Nanobody design against a Muribaculaceae VRR-NUC domain-containing protein

The starting design is a 113-residue nanobody (VHH) that sits against a helix and neighboring strands and loops of its target, a VRR-NUC domain-containing protein from unclassified Muribaculaceae. All structures and outcomes here are computed predictions, not measurements.

Target sequence, possibly a single domain: MNLESKIQNKIIKRYKAMGYLVVKISLCNLNGFPDLMLLKDGKASFVEVKRPGQQPRPLQEYRLKELRDAGFDAFVLTE

Starting design: QVQLQESGGGLVQAGGSLRLSCAASGNSFSTYVMGWYRQAPGKEREFVAAIDYSGSTNYADSVKGRFTISRDNAKNTVYLQMNSLKPEDTAVYYCASLLGPYWGQGTQVTVSS

Modelled complex:
């Protein structure tokens, strides 16, 4: 299991323990879409998972911006 | 953008208590998932505790029952109450925003036997 997958699994476990419904997005018609969707209290947040020091690719940044413009929390997590 | 400043660290005897504080400034503090991490010399940084906007929490197994994370949204501050401290809790403690790589400078906690 690579470092990014290990980080993703830790994030999934942490948010599930805090009461979130966590959805891993395995297949999406939009390239660069965030890896995780976090659902709680009628709200959705979108998370792109990266290794420490790694930046989102330009298309991933574009998707995060689209989600923010649509009114959602969208962010990068490295741990 | 978020700026984080930890305080409250120090030297304490085993079995003692400390309360760490993390003052946050910047956008949207109330929507953040905030957390504490720690790093001992020669070891990888490890997760300690997290708290979300609603007050829901999660703890590392090594600190469950001894540490309590809390937040005061009016003061934009997150706290870590550390009880029953052990020498193995000795580390630099970092406050973190889980919106990215925003970390405080860290505060040293040293637990002597």
């Amino acid at each position: 299991m690579n470092l990014e997958s290990k980080i993703q699994n830790k994030i999934i476990k942490r948010y599930k323990a805090m009461g979130y419904l966590v959805v891993k997005i395995s297949l999406c018609n939009l390239n660069g879409f965030p890896d995780l969707m976090l659902l709680k209290d009628g709200k959705a947040s979108f998370v792109e998972v990266k290794r420490p020091g790694q930046q989102p690719r330009p298309l991933q940044e574009y998707r995060l911006k689209e989600l923010r413009d649509a009114g959602f929390d969208a962010f990068v997590l490295t741990e | 953008q978020v700026q984080l400043q930890e305080s409250g660290g120090g030297l304490v005897q085993a079995g003692g208590s400390l309360r760490l504080s993390c003052a946050a400034s910047g956008n949207s503090f109330s929507t953040y998932v905030m957390g504490w991490y720690r790093q001992a010399p020669g070891k990888e940084r490890e997760f300690v505790a997290a708290i979300d906007y609603s007050g829901s929490t999660n703890y590392a197994d090594s600190v469950k029952g001894r540490f309590t994370i809390s937040r005061d949204n009016a003061k934009n501050t997150v706290y870590l109450q550390m009880n029953s401290l052990k020498p193995e809790d000795t580390a630099v403690y970092y406050c973190a925003s889980l919106l990215g790589p925003y970390w405080g400078q860290g505060t040293q906690v040293t637990v002597s036997s």

Numbering is sequential along each chain, with no antibody scheme. Binder V33, F47, A50, S56 and N58 rest on the target helix bearing R14, Y15, A17 and M18. In CDR2, D52, Y53, S54 and S56 make polar contacts around target Y20, K40 and D41, while L99 in CDR3 lies on target F75. Framework residues Y37, R45 and W103 meet target E79, and Y37 also hydrogen bonds to target R14. Each trial mutates the current lead, the best design up to that point.

Trial 1 changes Y to W at position 53 in CDR2 and L to N at position 98 in CDR3. Predicted binding trails that of the starting design. Y53 hydrogen bonds to target D41, and L98 grazes target R14, Y15, F75 and L77. The variant cannot be placed reliably, so neither the loss of a hydroxyl nor a polar amide beside a largely hydrophobic patch can be singled out. The starting design stays.

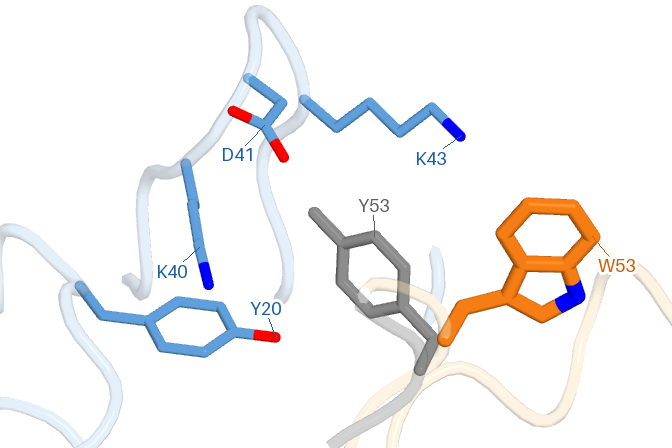
Y to W at position 53 near target Y20, K40, D41 and K43, with the old side chain gray, the new one orange and target residues blue. Dashes in these pictures mark polar contacts in a single prediction; a bond that most other predictions lack is treated as absent in the text.

Trial 2 changes N to S at position 58 in CDR2. The variant is predicted to engage the target more strongly than the starting design does. N58 lies against R14, A17 and M18 on the target helix, whereas S58 keeps only R14. A shorter side chain may let the binder settle more comfortably against the helix. This variant becomes the current lead.

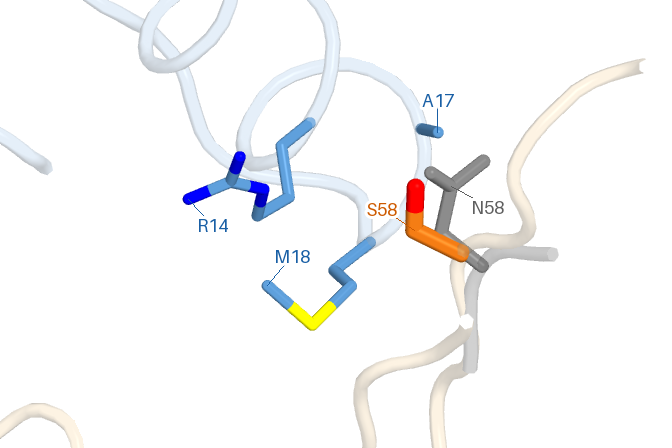
N to S at position 58, beside target R14, A17 and M18.

Trial 3 changes S to T at position 28 in CDR1 and Y to W at position 53. The modelled grip on the target is looser than before. Neither residue at position 28 makes lasting contact. Y53 both leans on and hydrogen bonds to target D41, which W53 only brushes, although binder S58 now reaches target M18. The weakened D41 contact is a plausible cause, but the mutations are not separated. Neither is kept.

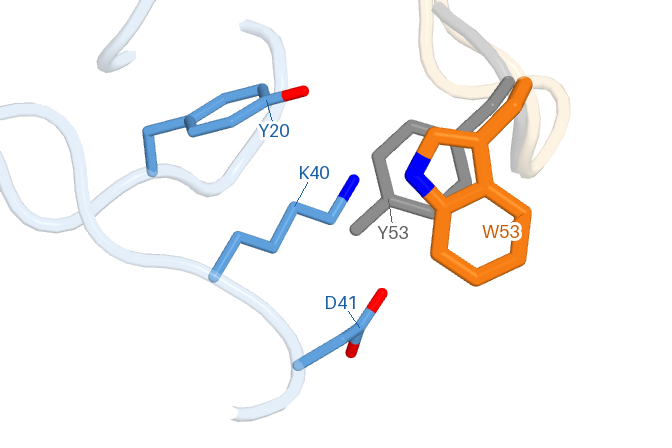
Y to W at position 53, near target Y20, K40 and D41.

Trial 4 changes V to R at position 33 in CDR1 and P to I at position 101 in CDR3. Predicted affinity falls sharply relative to the current lead. V33 sits against target M18, and P101 skims target V76. No dependable pose emerges. A long, charged arginine may suit the hydrophobic helix surface poorly, and losing proline could alter CDR3. Both are dropped.

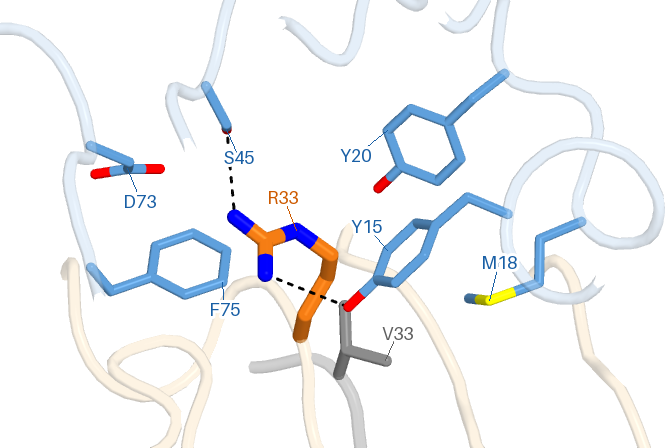
V to R at position 33, among target Y15, M18, Y20 and F75.

Trial 5 changes S to Y at position 54 and S to I at position 56, both in CDR2. With these mutations, engagement will likely be severely impaired. Both serines hydrogen bond to target K40, and S56 also touches target M18. The variant's placement is uncertain, but tyrosine moves one hydroxyl much farther out and isoleucine removes the other, which probably disrupts the contacts around the lysine. The serines stay.

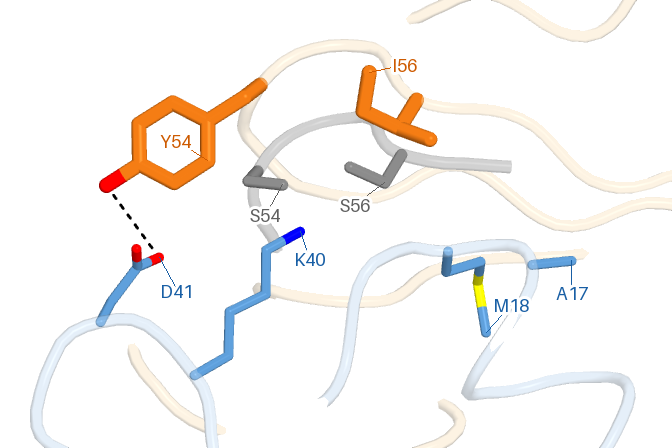
S to Y at position 54 and S to I at position 56, near target A17, M18, K40 and D41.

Trial 6 changes A to W at position 50 and S to K at position 58, both in CDR2. The pair is predicted to be highly unfavorable for binding. A50 rests on target M18 and S58 on target R14, and the variant yields no trustworthy pose. Tryptophan may crowd the helix, while lysine would bring positive charge close to an arginine. Neither is carried forward.

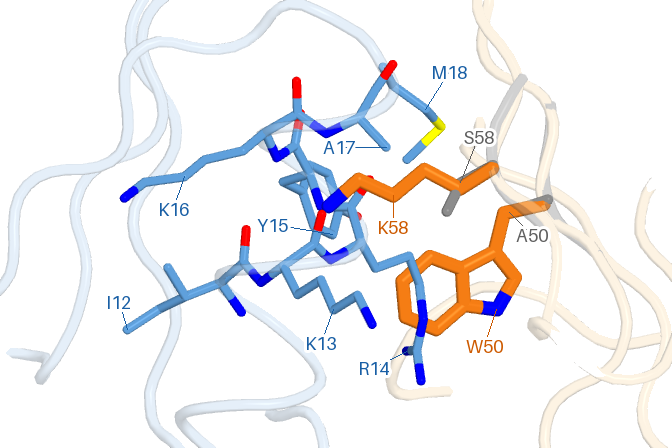
S to K at position 58 and A to W at position 50, overlaid on the earlier pose near target K13, R14, A17 and M18.

Trial 7 changes A to Y at position 50 and Y to F at position 53. Predicted binding falls far short of the current lead's. Again a ring replaces the alanine that meets target M18, and phenylalanine lacks the hydroxyl that Y53 offers target D41. With no reliable pose, crowding and a lost hydrogen bond both remain possible explanations. The current lead stands.

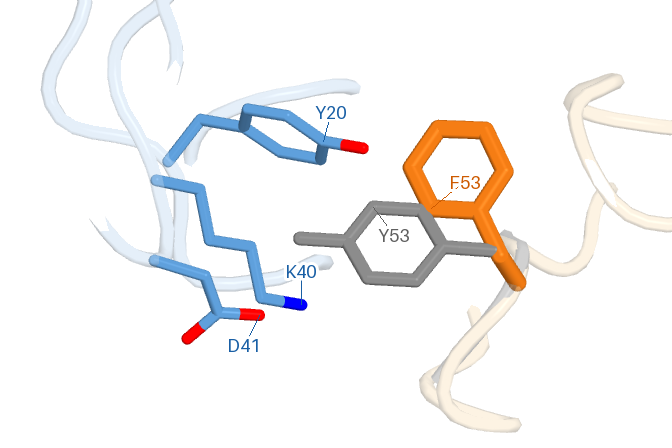
Y to F at position 53, overlaid on the earlier pose near target Y20, K40 and D41.

Trial 8 changes L to Y at position 98 and L to G at position 99, both in CDR3. The variant is predicted to engage the target far more strongly than the current lead does. L98 only grazes target Y15, F75 and L77, but Y98 lies against all three and against target R14, to which it also hydrogen bonds. G99 gives up most of the leucine's contact with target F75, and binder A50 gains contact with target R14. Tyrosine appears to fill the space between helix and strand, perhaps with room or flexibility supplied by glycine. Credit belongs to the pair, and the variant becomes the current lead.

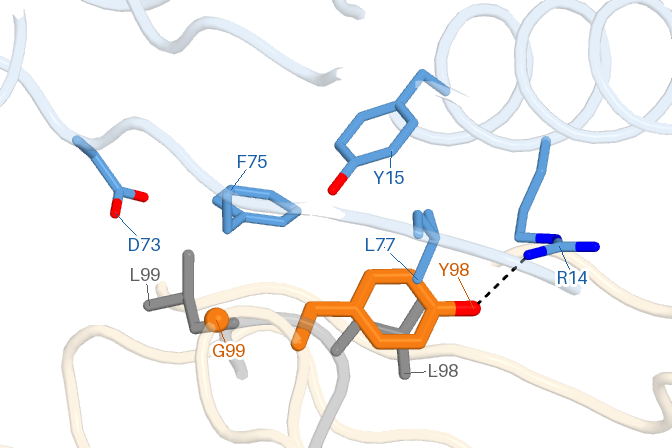
L to Y at position 98 and L to G at position 99, with target R14, Y15, F75 and L77.

Trial 9 changes S to T at position 28 and F to S at position 29, both in CDR1. The modelled grip is tighter than before. Neither position touches the target steadily, before or after. Binder Y32 gains contact with target K43, while V33 loses target M18 and Y53 loses target D41, hydrogen bond included. These contacts do not explain the gain, which may reflect a change in loop shape. Both mutations join the current lead.

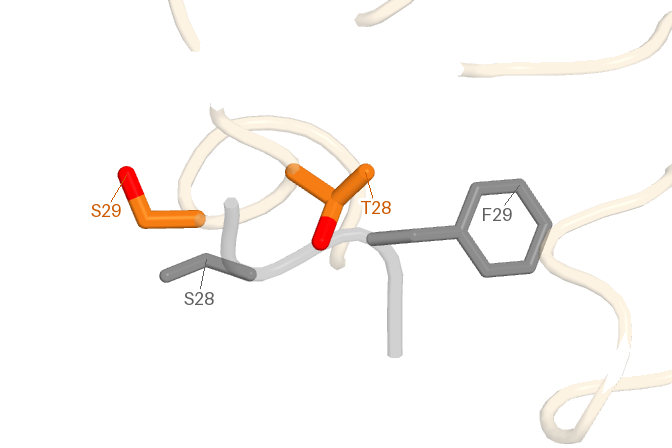
F to S at position 29 and S to T at position 28, with the old binder overlaid on the new pose and no target residue near enough to draw.

Trial 10 changes S to T at position 56. Predicted affinity drops steeply relative to the current lead. S56 touches target M18 and hydrogen bonds to target K40, and the variant has no dependable pose. Threonine keeps a hydroxyl but branches next to the backbone, as isoleucine does, which suggests too little room here for a branch. S56 stays.

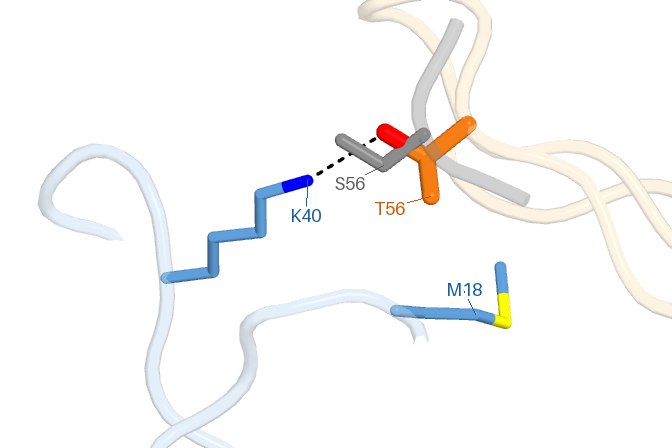
S to T at position 56, beside target M18 and K40.

Trial 11 changes Y to F at position 98 and P to W at position 101. If the binder takes on both, engagement is expected to suffer greatly. F98 still meets target R14 and Y15 but loses the hydrogen bond and the contacts with target F75 and L77. W101 reaches target L77, where proline only skimmed target V76. Binder S56 gains a hydrogen bond to the backbone of target M18, and A50 loses target R14. The new contacts apparently do not make up for those lost, and both mutations are dropped.

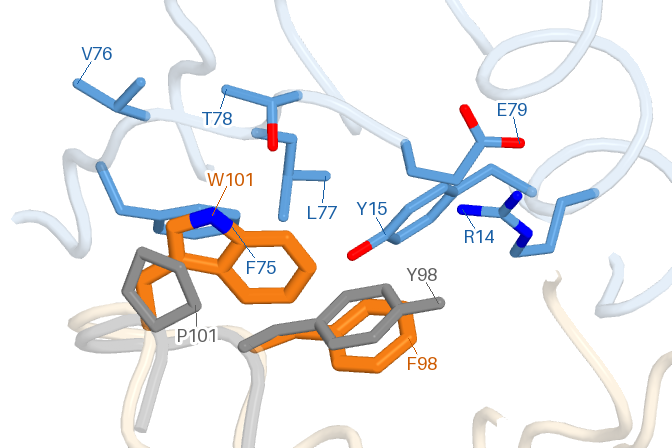
Y to F at position 98 and P to W at position 101, near target R14, Y15, F75, V76 and L77.

Trial 12 changes V to F at position 33 and S to G at position 58. The pair is computed to be very unfavorable for binding. F33 adds target Y20 and F75 to valine's contact with target Y15, while G58 leaves target R14 and only brushes M18. Binder Y37 loses its hydrogen bonds to target R14 and the E79 backbone, and binder R45 loses its salt bridge to target E79. The larger ring may lever the framework away, though glycine could also contribute. Neither is kept.

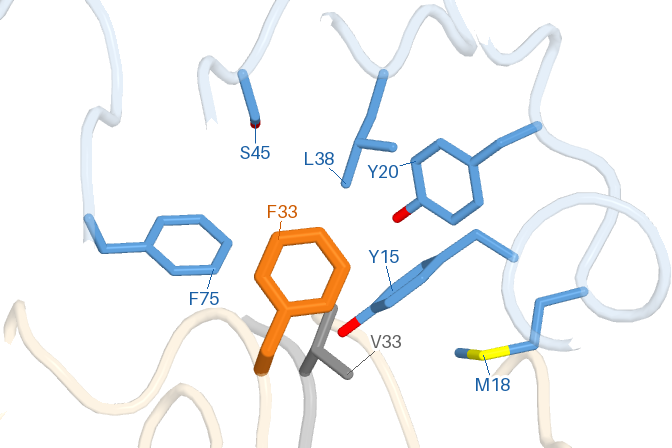
V to F at position 33, among target Y15, M18, Y20 and F75.

Trial 13 changes D to L at position 52 in CDR2 and Y to R at position 98. Predicted binding lags far behind the current lead's. D52 forms a salt bridge with target K40 and both touches and hydrogen bonds to target Y20. The variant adopts a different pose, with L52 against target D73 and R98 touching target L77 and making backbone hydrogen bonds with target R14 and Y15. Replacing two anchoring residues at once probably unseats the binder. The current lead stands.

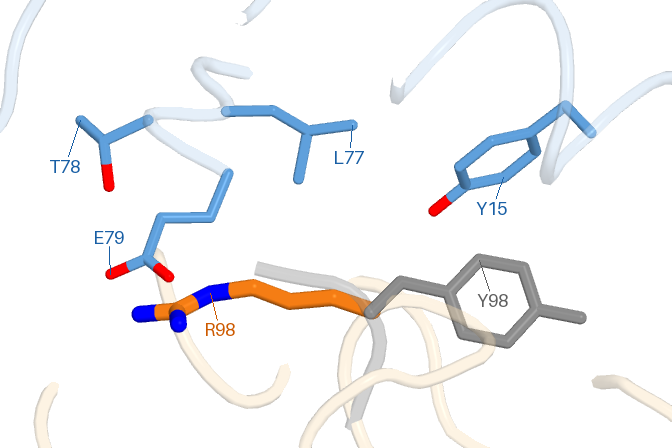
Y to R at position 98, with the old binder overlaid on the new pose, near target Y15, L77, T78 and E79.

Trial 14 changes Y to F at position 98 alone. The variant is predicted to engage the target much less strongly than the current lead does. F98 keeps contact with target R14, Y15 and L77 but loses target F75 and the hydrogen bond to R14, while binder V33 regains target M18. Only the hydroxyl is removed, so it likely both holds the arginine and positions the ring. This mutation could by itself account for trial 11. Y98 stays.

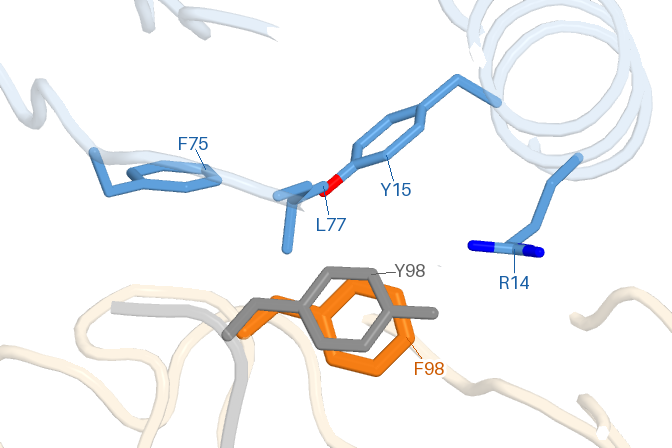
Y to F at position 98, with target R14, Y15, F75 and L77.

Trial 15 changes D to Q at position 52. The modelled grip is far looser than before, and the variant cannot be placed with confidence. Glutamine can still hydrogen bond, but it is longer and, like leucine, uncharged. Aspartate's charge and short reach seem to be what suit it to target K40 and Y20. D52 stays.

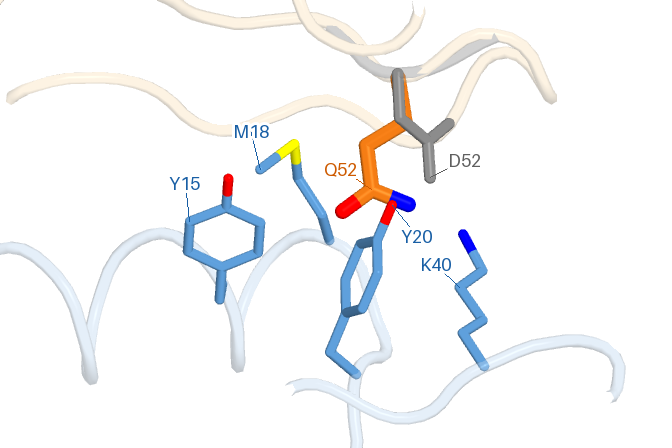
D to Q at position 52, overlaid on the earlier pose near target Y15, M18, Y20 and K40.

Trial 16 changes G to F at position 99. Predicted affinity decreases greatly relative to the current lead. G99 hardly meets target F75, whereas F99 lies against target Y15. The added contact does not explain the loss, but a bulky side chain may restrict the loop beside binder Y98, consistent with the gain when leucine was removed in trial 8. G99 stays.

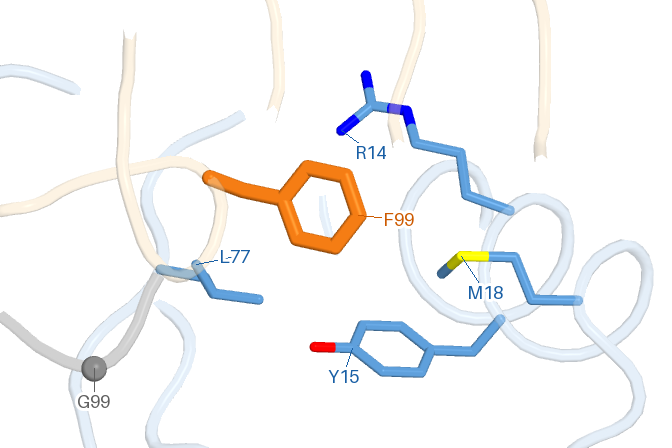
G to F at position 99, with the old binder overlaid on the new pose, near target R14, Y15, M18 and L77.

Trial 17 changes S to T at position 58. With this mutation, engagement will likely be much weaker. T58 keeps serine's contact with target R14 and adds target M18, but binder A50 loses target R14. As with asparagine, extra bulk may hold CDR2 off the helix. S58 stays.

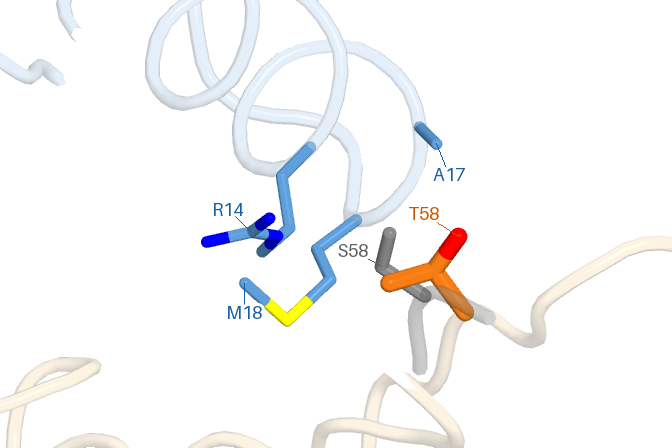
S to T at position 58, beside target R14, A17 and M18.

The best design overall comes from trial 9. It carries S to T at position 28, F to S at position 29, N to S at position 58, L to Y at position 98 and L to G at position 99. It is predicted to bind far better than the starting design, with a confidently modelled interface.

Final design: QVQLQESGGGLVQAGGSLRLSCAASGNTSSTYVMGWYRQAPGKEREFVAAIDYSGSTSYADSVKGRFTISRDNAKNTVYLQMNSLKPEDTAVYYCASYGGPYWGQGTQVTVSS

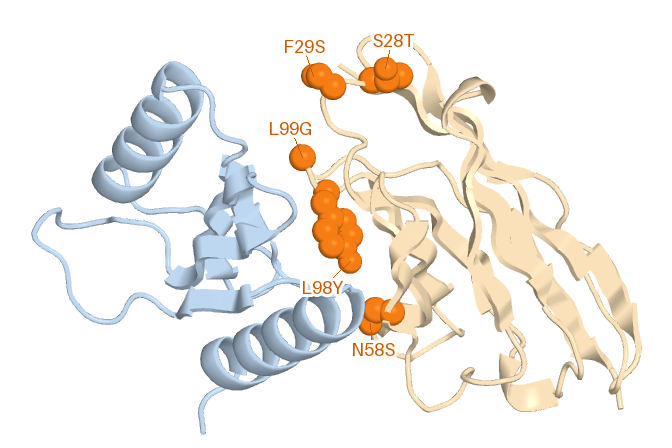
The final complex, with the target pale blue, the binder pale orange and side chains that differ from the start as orange spheres.

The predictions favor a binder that surrounds target R14 and K40. Tyrosine at binder position 98 hydrogen bonds to target R14 and covers target Y15, F75 and L77, with glycine next to it at position 99. Target K40 is best served by aspartate at binder position 52 and serines at 54 and 56. Against the helix, the models prefer the binder's small V33, A50 and S58, although those at 33 and 50 are tested only in paired mutations. The framework completes the interface, with Y37 and F47 on target R14, Y37, R45 and W103 on target E79, and D61 forming a salt bridge with target K13. The predictions also favor T28 and S29 together, though neither steadily touches the target.

They disfavor removing the hydroxyl at binder position 98 or the charge at 52, branching at 56 or 58, and phenylalanine at 99. Bulky residues at 33 and 50 appear only in variants predicted to bind far worse, so a close fit looks more valuable on this surface than added bulk.